# A minibinder interface on a 7-cyano-7-deazaguanine reductase

The target was an NADPH-dependent 7-cyano-7-deazaguanine reductase from Chloroflexota, or possibly one domain of it. The site lay across several strands, an adjacent helix and the surrounding loops.

Target sequence: MASIEELKSQYLNINKEFENIDTVTNIDDIKTSVLLCFDNTASELKSEIEIESDEFTAVCPWTNLPDYGNLKIVYLPNEHLIELKSLKYYLTQYRNVGIVQEYAADRILNDLINVCKPKQMTIILKYKIRGGLLTTVKSSYPRQ

Starting binder, a helical protein of 82 residues: DDLDALVDEMYAQYRRALRGYRDQPADERAVRARMRKSLSDPRIVAFALRAGYFDEEDAEYRRFERLARRRYGRAFERALRQ

Predicted complex (target, then binder):
Amino acid sequence: MASIEELKSQYLNINKEFENIDTVTNIDDIKTSVLLCFDNTASELKSEIEIESDEFTAVCPWTNLPDYGNLKIVYLPNEHLIELKSLKYYLTQYRNVGIVQEYAADRILNDLINVCKPKQMTIILKYKIRGGLLTTVKSSYPRQ
Amino acid sequence: DDLDALVDEMYAQYRRALRGYRDQPADERAVRARMRKSLSDPRIVAFALRAGYFDEEDAEYRRFERLARRRYGRAFERALRQ
């Protein structure tokens, strides 16, 4: 697991990789290697952690205009805590990806649980631009 | 031209909506190209006006609407009627 100093070194590498992927347009090209975690073993947190971004964006598959969304990540940590700067880099990759919000929520959940290995996690995604109906998508681990 | 101006308005809205990403590399060329392709269809332009990309009380809304009417005329008017 990475110390804080190791994370600083990894940031430099991630910045280089991210500068070279400014045109990710296919969900299969989203890289999870940019995601970093802190060790939780020293303190054994019992807290539920909520991370919120009001600036999530992806491309609507049929208008090709941007969708904007509020994204919440709620989790009970096990051995790892999500590092927030790397999470921001990971989420930014979606801005040029054509994807409906249901698949975006599932992909984010699957990527984060594989990296962070939490006890529980829920992704809550709500898009802001719509004609008539508003949808909130919740994707949870473990599934009910 | 008017299509370029429609793209300028939509891109400005995009940048305002994503202020927290301003220190990330902007993919302006790709975003503008995608917007230009979409906004060449008056049905998409009418959708964008109605879907809340612009606040109806703001000058941006009226500017976008004026550009759309000038560029697309009756096709835009038809698209607004649903």
């Amino acid at each position: 697991m990475a110390s804080i100093e190791e994370l600083k070194s990894q940031y430099l590498n991630i910045n280089k990789e991210f500068e070279n992927i400014d045109t990710v347009t296919n969900i299969d090209d989203i890289k999870t290697s940019v995601l970093l975690c802190f060790d939780n073993t020293a303190s054994e947190l019992k807290s539920e952690i909520e991370i919120e971004s009001d600036e999530f964006t992806a491309v609507c598959p049929w208008t090709n205009l941007p969708d904007y969304g509020n994204l919440k990540i709620v989790y009970l940590p096990n051995e790892h805590l999500i590092e927030l700067k790397s999470l921001k880099y990971y989420l930014t990759q979606y801005r040029n990806v054509g994807i409906v919000q249901e698949y975006a929520a599932d992909r984010i959940l699957n990527d984060l649980i594989n990296v962070c290995k939490p006890k529980q996690m829920t992704i809550i995604l709500k898009y802001k631009i719509r004609g008539g109906l508003l949808t909130t998508v919740k994707s949870s681990y473990p599934r009910q | 031209d008017d299509l370029d101006a429609l793209v300028d308005e939509m891109y400005a809205q995009y940048r305002r909506a994503l202020r927290g990403y301003r220190d990330q590399p902007a993919d302006e060329r790709a975003v503008r190209a995608r917007m230009r392709k979409s906004l060449s269809d008056p049905r998409i332009v009418a959708f964008a006006l109605r879907a809340g990309y612009f606040d109806e009380e703001d000058a941006e809304y009226r500017r976008f609407e004026r550009l759309a009417r000038r560029r697309y005329g009756r096709a835009f008017e038809r698209a607004l009627r649903q």

Nothing here was measured; every structure and every effect on binding is a prediction. Each variant made one or more swaps in the binder and was compared with the running best, initially the starting design.

## The loop after helix 1 and its flanking helices

The first variant combined Gln13Arg, Tyr21Met and Leu39Val. Gln13, in helix 1, had hydrogen-bonded to target Tyr68. Loop residue Tyr21 had bonded to the backbone of target Glu55 and rested on target Lys88, while Leu39 in helix 2 grazed target Leu65. Predicted binding was greatly reduced. No reliable pose emerged, so the responsible swap could not be identified.

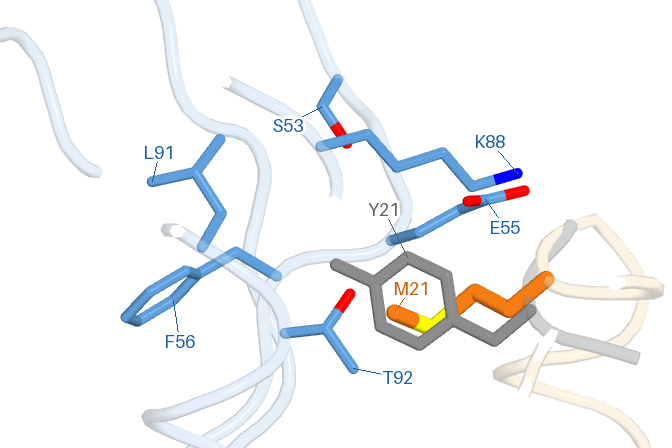
Tyr21Met near target Glu55 and Lys88, with the old side chain gray, the new one orange and target residues blue. Here and below, any dashes link polar atoms that lie close in one sampled model; the discussion ignores those that don't recur across predictions.

Ala26Glu in helix 2 was tested with Ile44Met and Ala51Glu in helix 3. Ile44 had packed against target Thr63 and Leu65, while Ala26 skimmed target Arg95 and Ala51 skimmed target Ile129 and Arg130. Predicted binding was essentially unchanged, and the swaps were dropped. Met44 kept only the Thr63 contact and Glu51 bonded to the backbone of target Gly131, so gains and losses may have cancelled.

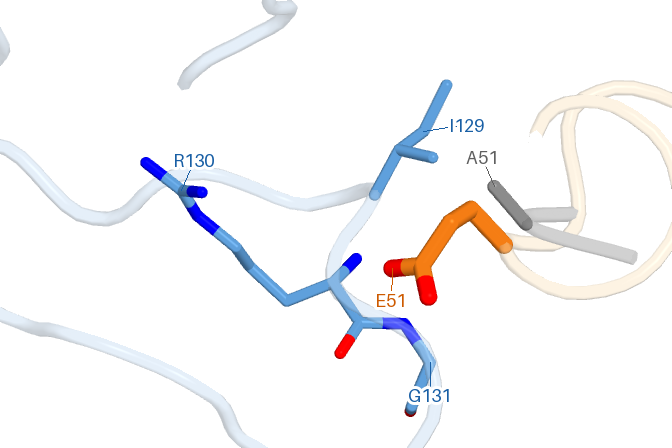
Ala51Glu beside target Ile129, Arg130 and Gly131.

Tyr14Leu, Gln24Asn and Arg34Lys came next. Tyr14 had lain on target Pro66 and Tyr68, and Gln24 on target Tyr89. Arg34, in helix 2, had packed against target Val59 and Asn64 and hydrogen-bonded to target Asn96. This variant was predicted to bind more weakly. Leu14 kept its packing partners, but Asn24 lost steady contact, Lys34 left Asn64, and binder Gln13 disengaged from Tyr68. The smaller side chains may have covered the site less well.

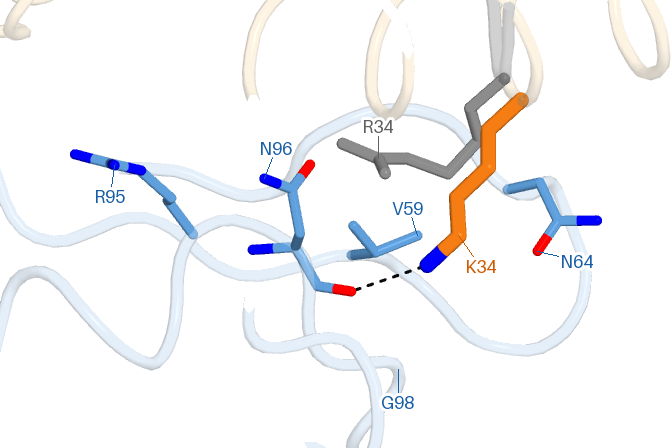
Arg34Lys among target Val59, Asn64 and Asn96.

Another variant carried Gly20Tyr, Ala26Val and Arg34Tyr. The backbone of Gly20 had hydrogen-bonded to target Glu55 and Lys88, Ala26 was peripheral, and Arg34 spanned target Val59, Asn64 and Asn96. By the model, it was far less likely to bind. Its placement was uncertain; either new ring could have crowded a close-fitting region.

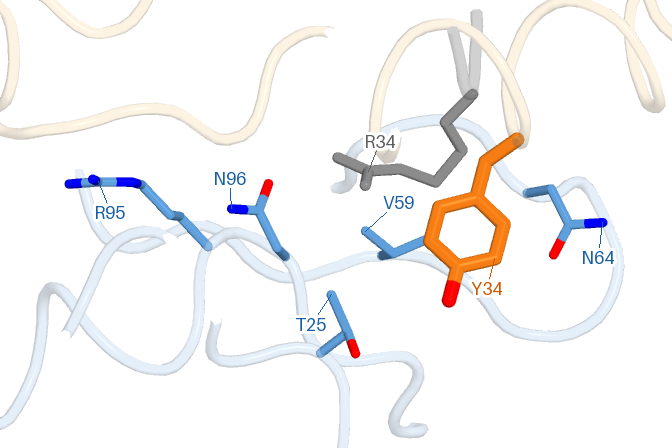
Arg34Tyr near target Val59, Asn64 and Asn96.

## Contacts from target Thr63 to Tyr68

Ser38Met was tested alone. This helix 2 serine had hydrogen-bonded to the backbone of target Thr63 and touched target Leu65. The swap was computed to be strongly unfavorable, leaving no dependable pose. Methionine is longer and lacks a hydroxyl, which suggested that the position needed a compact hydrogen-bond donor.

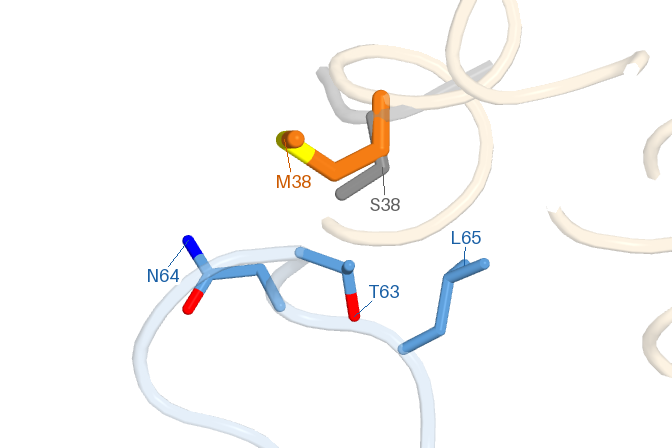
Ser38Met beside target Thr63, Asn64 and Leu65.

Gly20Ala, Asp27Glu and Tyr53Phe were applied together. Gly20 had bonded to target Glu55 and Lys88, and Asp27 had touched target Asp22. Tyr53, in a later loop, had packed on target Leu65, Tyr68 and Ile129 and bonded to the backbone of target Pro66. Predicted binding was sharply reduced. Glu27 formed a salt bridge with target Arg95, but Ala20 lost the Lys88 bond and Phe53 only brushed Pro66. The missing hydroxyl or the added methyl in the loop could have been responsible.

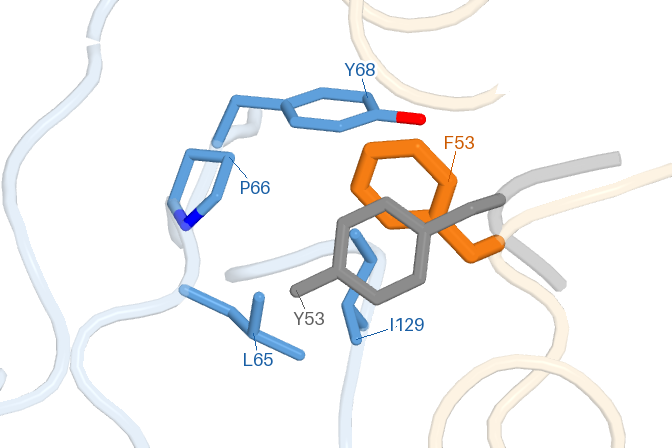
Tyr53Phe near target Leu65, Pro66, Tyr68 and Ile129.

## The end of helix 1 and the adjoining loop

Arg19Gln replaced a loop residue that had only slight contact with target Glu55. Predicted binding stayed about the same, and the swap was not kept. Gln19 bonded to Glu55 through its backbone, an interaction that requires no particular side chain.

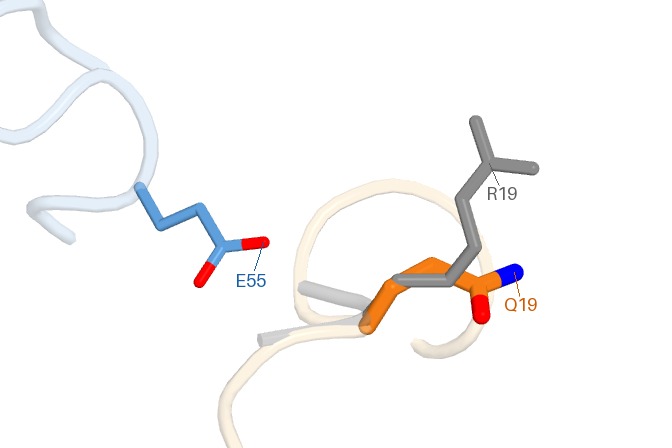
Arg19Gln beside target Glu55.

Ala17Glu, Asp23Asn and Ser38Asp removed, respectively, a small group resting on target Tyr68, a salt bridge to target Lys88 and the hydroxyl bonded to target Thr63. The variant was predicted to bind far more weakly and could not be placed with confidence. Aspartate, like methionine, cannot replace serine as a donor, although position 38 was not isolated here.

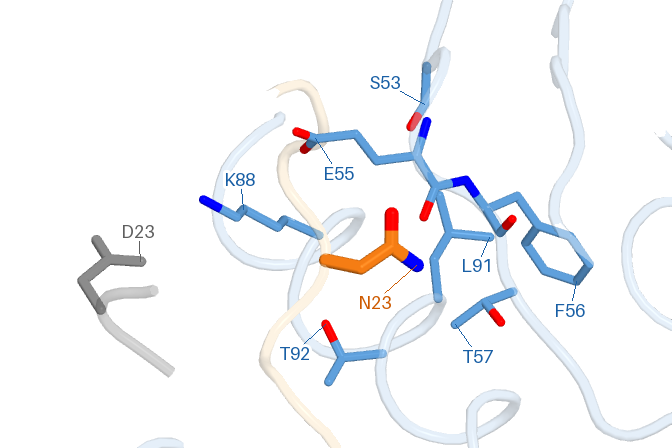
Asp23Asn, with the variant laid onto the earlier design's pose, near target Glu55 and Lys88.

Tyr14Phe and Ala17Arg altered helix 1 residues that lay on target Tyr68, with Tyr14 also covering target Pro66. They were joined by Ala75Glu in helix 5, which had no steady target contact. Predicted binding was about level, and the running best stood. Phe14 preserved the packing and Arg17 also reached target Ile129, suggesting that the ring at 14 mattered more than its hydroxyl in this design.

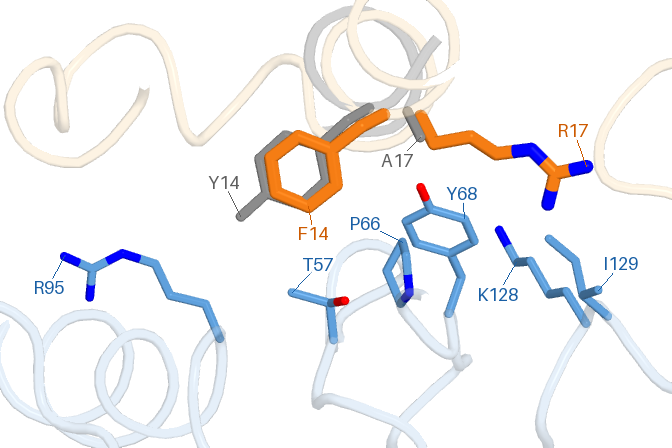
Tyr14Phe and Ala17Arg near target Pro66, Tyr68 and Ile129.

Gln24Val changed the loop residue that had rested on target Tyr89. The swap was computed to be roughly neutral and was set aside. Val24 lay against target Phe18 instead, apparently trading one aromatic neighbor for another.

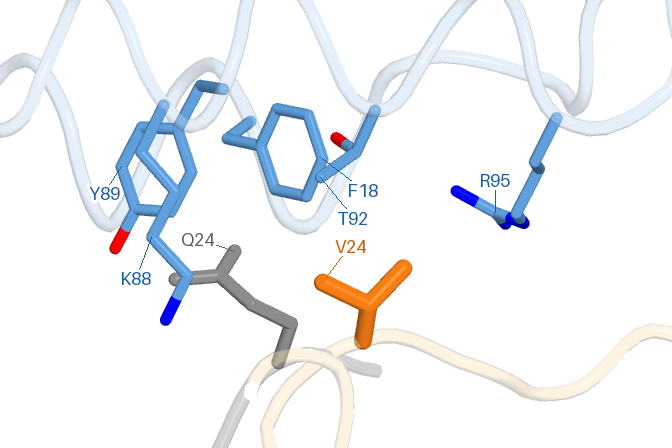
Gln24Val near target Phe18 and Tyr89.

Asp23Phe put an aromatic ring in place of the loop carboxylate paired with target Lys88. Predicted binding was improved, and this variant became the running best. Phe23 made no steady target contact, but binder Tyr21 gained packing on target Thr57 and Asp27 paired with target Arg95. That pairing had also appeared in neutral variants, so the contacts did not fully explain the gain; the loop may have settled differently.

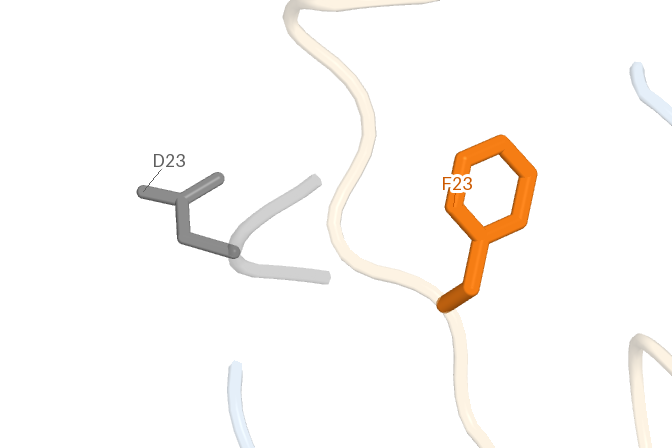
Asp23Phe, with the old binder laid onto the new pose and no target residue close enough to be drawn.

## Helix 2 against target Arg95 and Asn96

Arg22Pro, Asp27Glu and Arg34Phe were introduced on the Phe23 background. Arg22 had grazed target Glu19, Asp27 had bonded to target Thr23 and Arg95, and Arg34 still spanned target Val59, Asn64 and Asn96. The model rated this variant much less likely to bind. Glu27 kept the salt bridge, but Phe34 packed only on Asn96, and binder Arg19 and Tyr21 lost their bonds to target Glu55. Both helix and loop therefore seemed less well anchored.

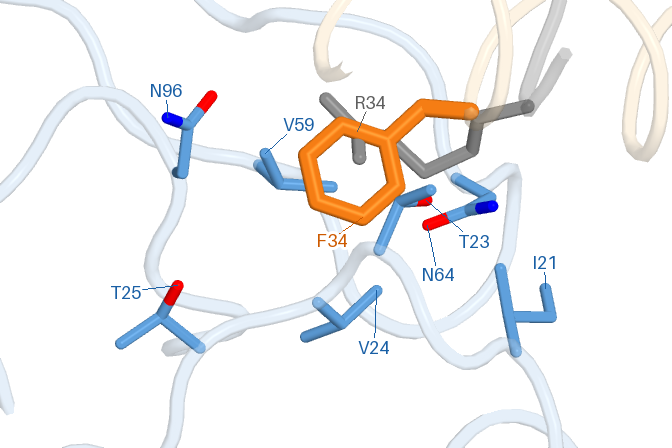
Arg34Phe near target Val59, Asn64 and Asn96.

Arg34Phe was then combined with Ala30Val and Val31Ala. Ala30 had no steady target contact, while Val31 brushed target Asn96, the hydrogen-bond partner of Arg34. Predicted binding fell steeply. Val30 reached target Thr23 and Asn96, and Phe34 retained the arginine's packing partners. However, the bond to Asn96 vanished, as did that from binder Ser38 to target Thr63, and added packing apparently could not compensate.

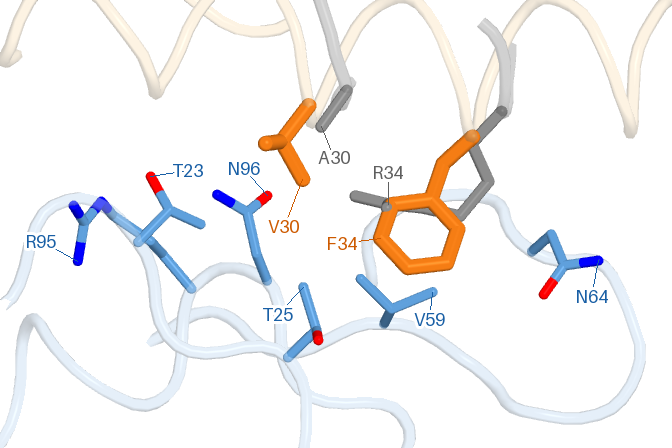
Arg34Phe and Ala30Val near target Thr23, Val59, Asn64 and Asn96.

Ala26Gly, at a position now clear of the target, accompanied Asp27Glu and Arg34Phe, at the positions bonded to target Arg95 and Asn96, respectively. The combination was computed to be highly unfavorable. Glu27 again paired with Arg95, Phe34 touched only Asn96, and Gly26 made no steady contact. Suspicion fell on the recurring Arg34Phe, though glycine can also loosen a helix.

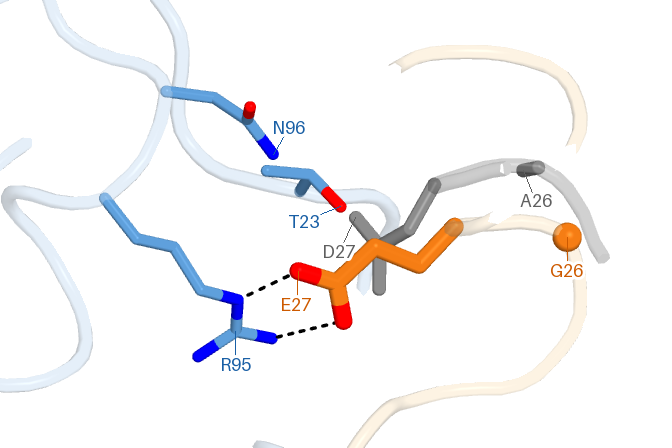
Asp27Glu and Ala26Gly near target Thr23, Arg95 and Asn96.

Arg34Phe alone tested the arginine's contacts with target Val59, Asn64 and Asn96. Predicted binding was greatly reduced. The ring packed on Val59 and Asn96 but offered no hydrogen bond, and binder Arg19 lost its backbone bond to target Glu55. This swap was thus enough to cause a large loss, probably because the asparagine-lined patch suited a long, flexible donor.

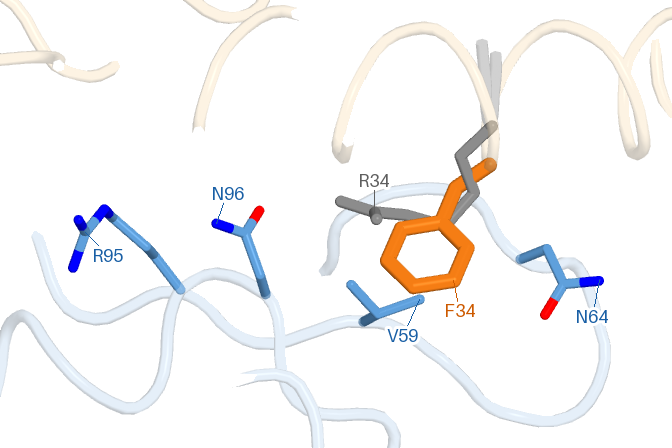
Arg34Phe among target Val59, Asn64, Arg95 and Asn96.

Asp27Glu, Ala30Val and Val31Ala were next combined with Arg34 intact. Asp27 had bonded to target Thr23 and Arg95, Ala30 had stood clear, and Val31 had skimmed target Asn96. The variant was predicted to bind more tightly, and all three swaps entered the running best. Glu27 kept the salt bridge while packing on target Asp22 and Arg95, Val30 packed on Thr23 and Asn96, and Ala31 remained marginal. Binder Tyr14 and the Arg22 backbone also bonded to Arg95. Fuller coverage of this patch plausibly outweighed contacts lost near target Leu65, Ile129 and Arg130, but no single swap could be credited.

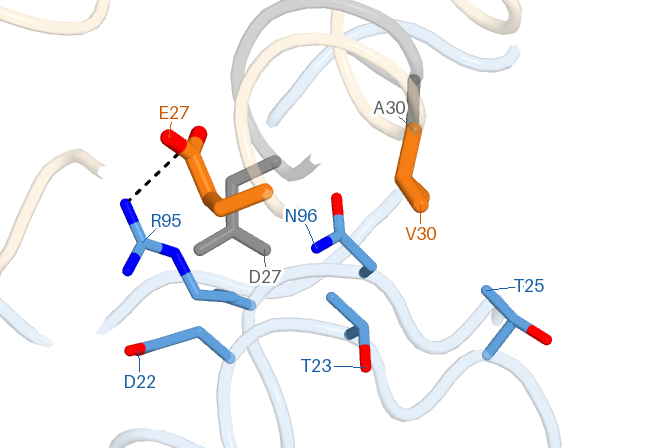
Asp27Glu and Ala30Val near target Asp22, Thr23, Arg95 and Asn96.

## The loop tyrosines and their neighbors

Tyr53Trp enlarged a residue that now packed on target Leu65, Pro66 and Tyr68 and hydrogen-bonded to the Pro66 backbone and target Arg130. Predicted binding was severely reduced. Trp53 reached target Ile129 but lost the hydrogen bonds, and binder Gln13 came away from Tyr68. As with the earlier phenylalanine, a ring without the hydroxyl seemed insufficient, and the extra bulk may have displaced helix 1.

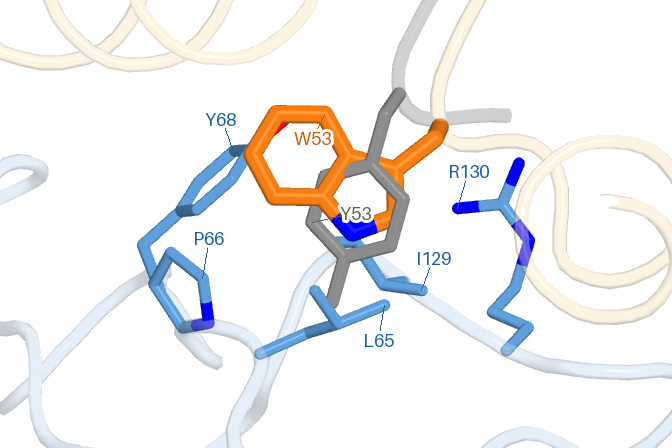
Tyr53Trp near target Pro66, Tyr68, Ile129 and Arg130.

Tyr21Ser, Phe23Val and Arg34Phe were made together. Tyr21 had covered target Glu55, Thr57, Thr92 and Arg95, Phe23 had grazed Arg95, and Arg34 had bonded to the backbone of target Asn96. This variant was predicted to bind more weakly. Ser21 bonded to Glu55 but lost the ring's packing, Val23 stayed peripheral, and Phe34 packed without a hydrogen bond. A new salt bridge from binder Arg19 to target Asp54 evidently did not offset the losses.

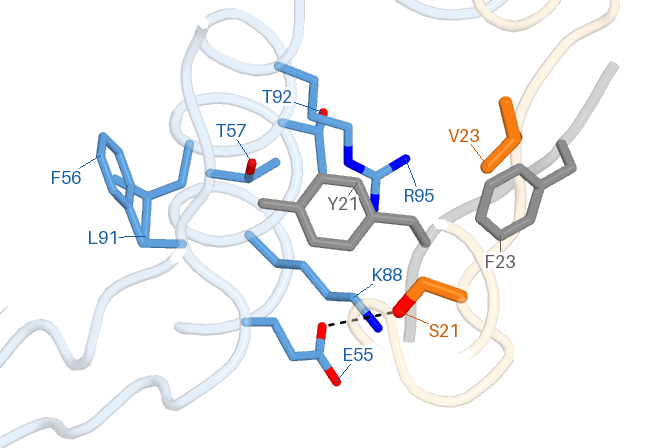
Tyr21Ser and Phe23Val near target Glu55, Thr57, Thr92 and Arg95.

## The interface as a whole

The best design carried Asp23Phe, Asp27Glu, Ala30Val and Val31Ala. It had a confidently modelled interface and was predicted to bind far more tightly than the starting design.

Final sequence: DDLDALVDEMYAQYRRALRGYRFQPAEERVARARMRKSLSDPRIVAFALRAGYFDEEDAEYRRFERLARRRYGRAFERALRQ

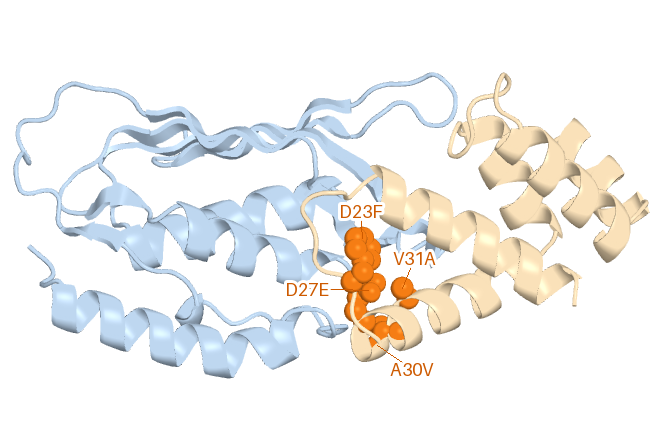
The whole final complex, with the target pale blue, the binder pale orange and side chains that differ from the start as orange spheres.

The predictions favored side chains that both packed and hydrogen-bonded. Single swaps gave the clearest evidence, supporting binder Arg34 across target Val59, Asn64 and Asn96, a small donor in Ser38 against the target Thr63 backbone, and Tyr53 beside target Pro66. Grouped swaps also pointed to keeping Gly20 and Tyr21 by target Glu55, and Gln13 and an aromatic residue at 14 on target Tyr68.

Around target Arg95 and Asn96, the model preferred glutamate at binder position 27, valine at 30 and alanine at 31 as a set. It also preferred phenylalanine to aspartate at 23, despite the lost salt bridge, and tolerated the single swaps at 19 and 24. By these predictions, the changes to avoid were an aromatic ring at 34, a long nonpolar side chain at 38 and a bulkier ring without a hydroxyl at 53.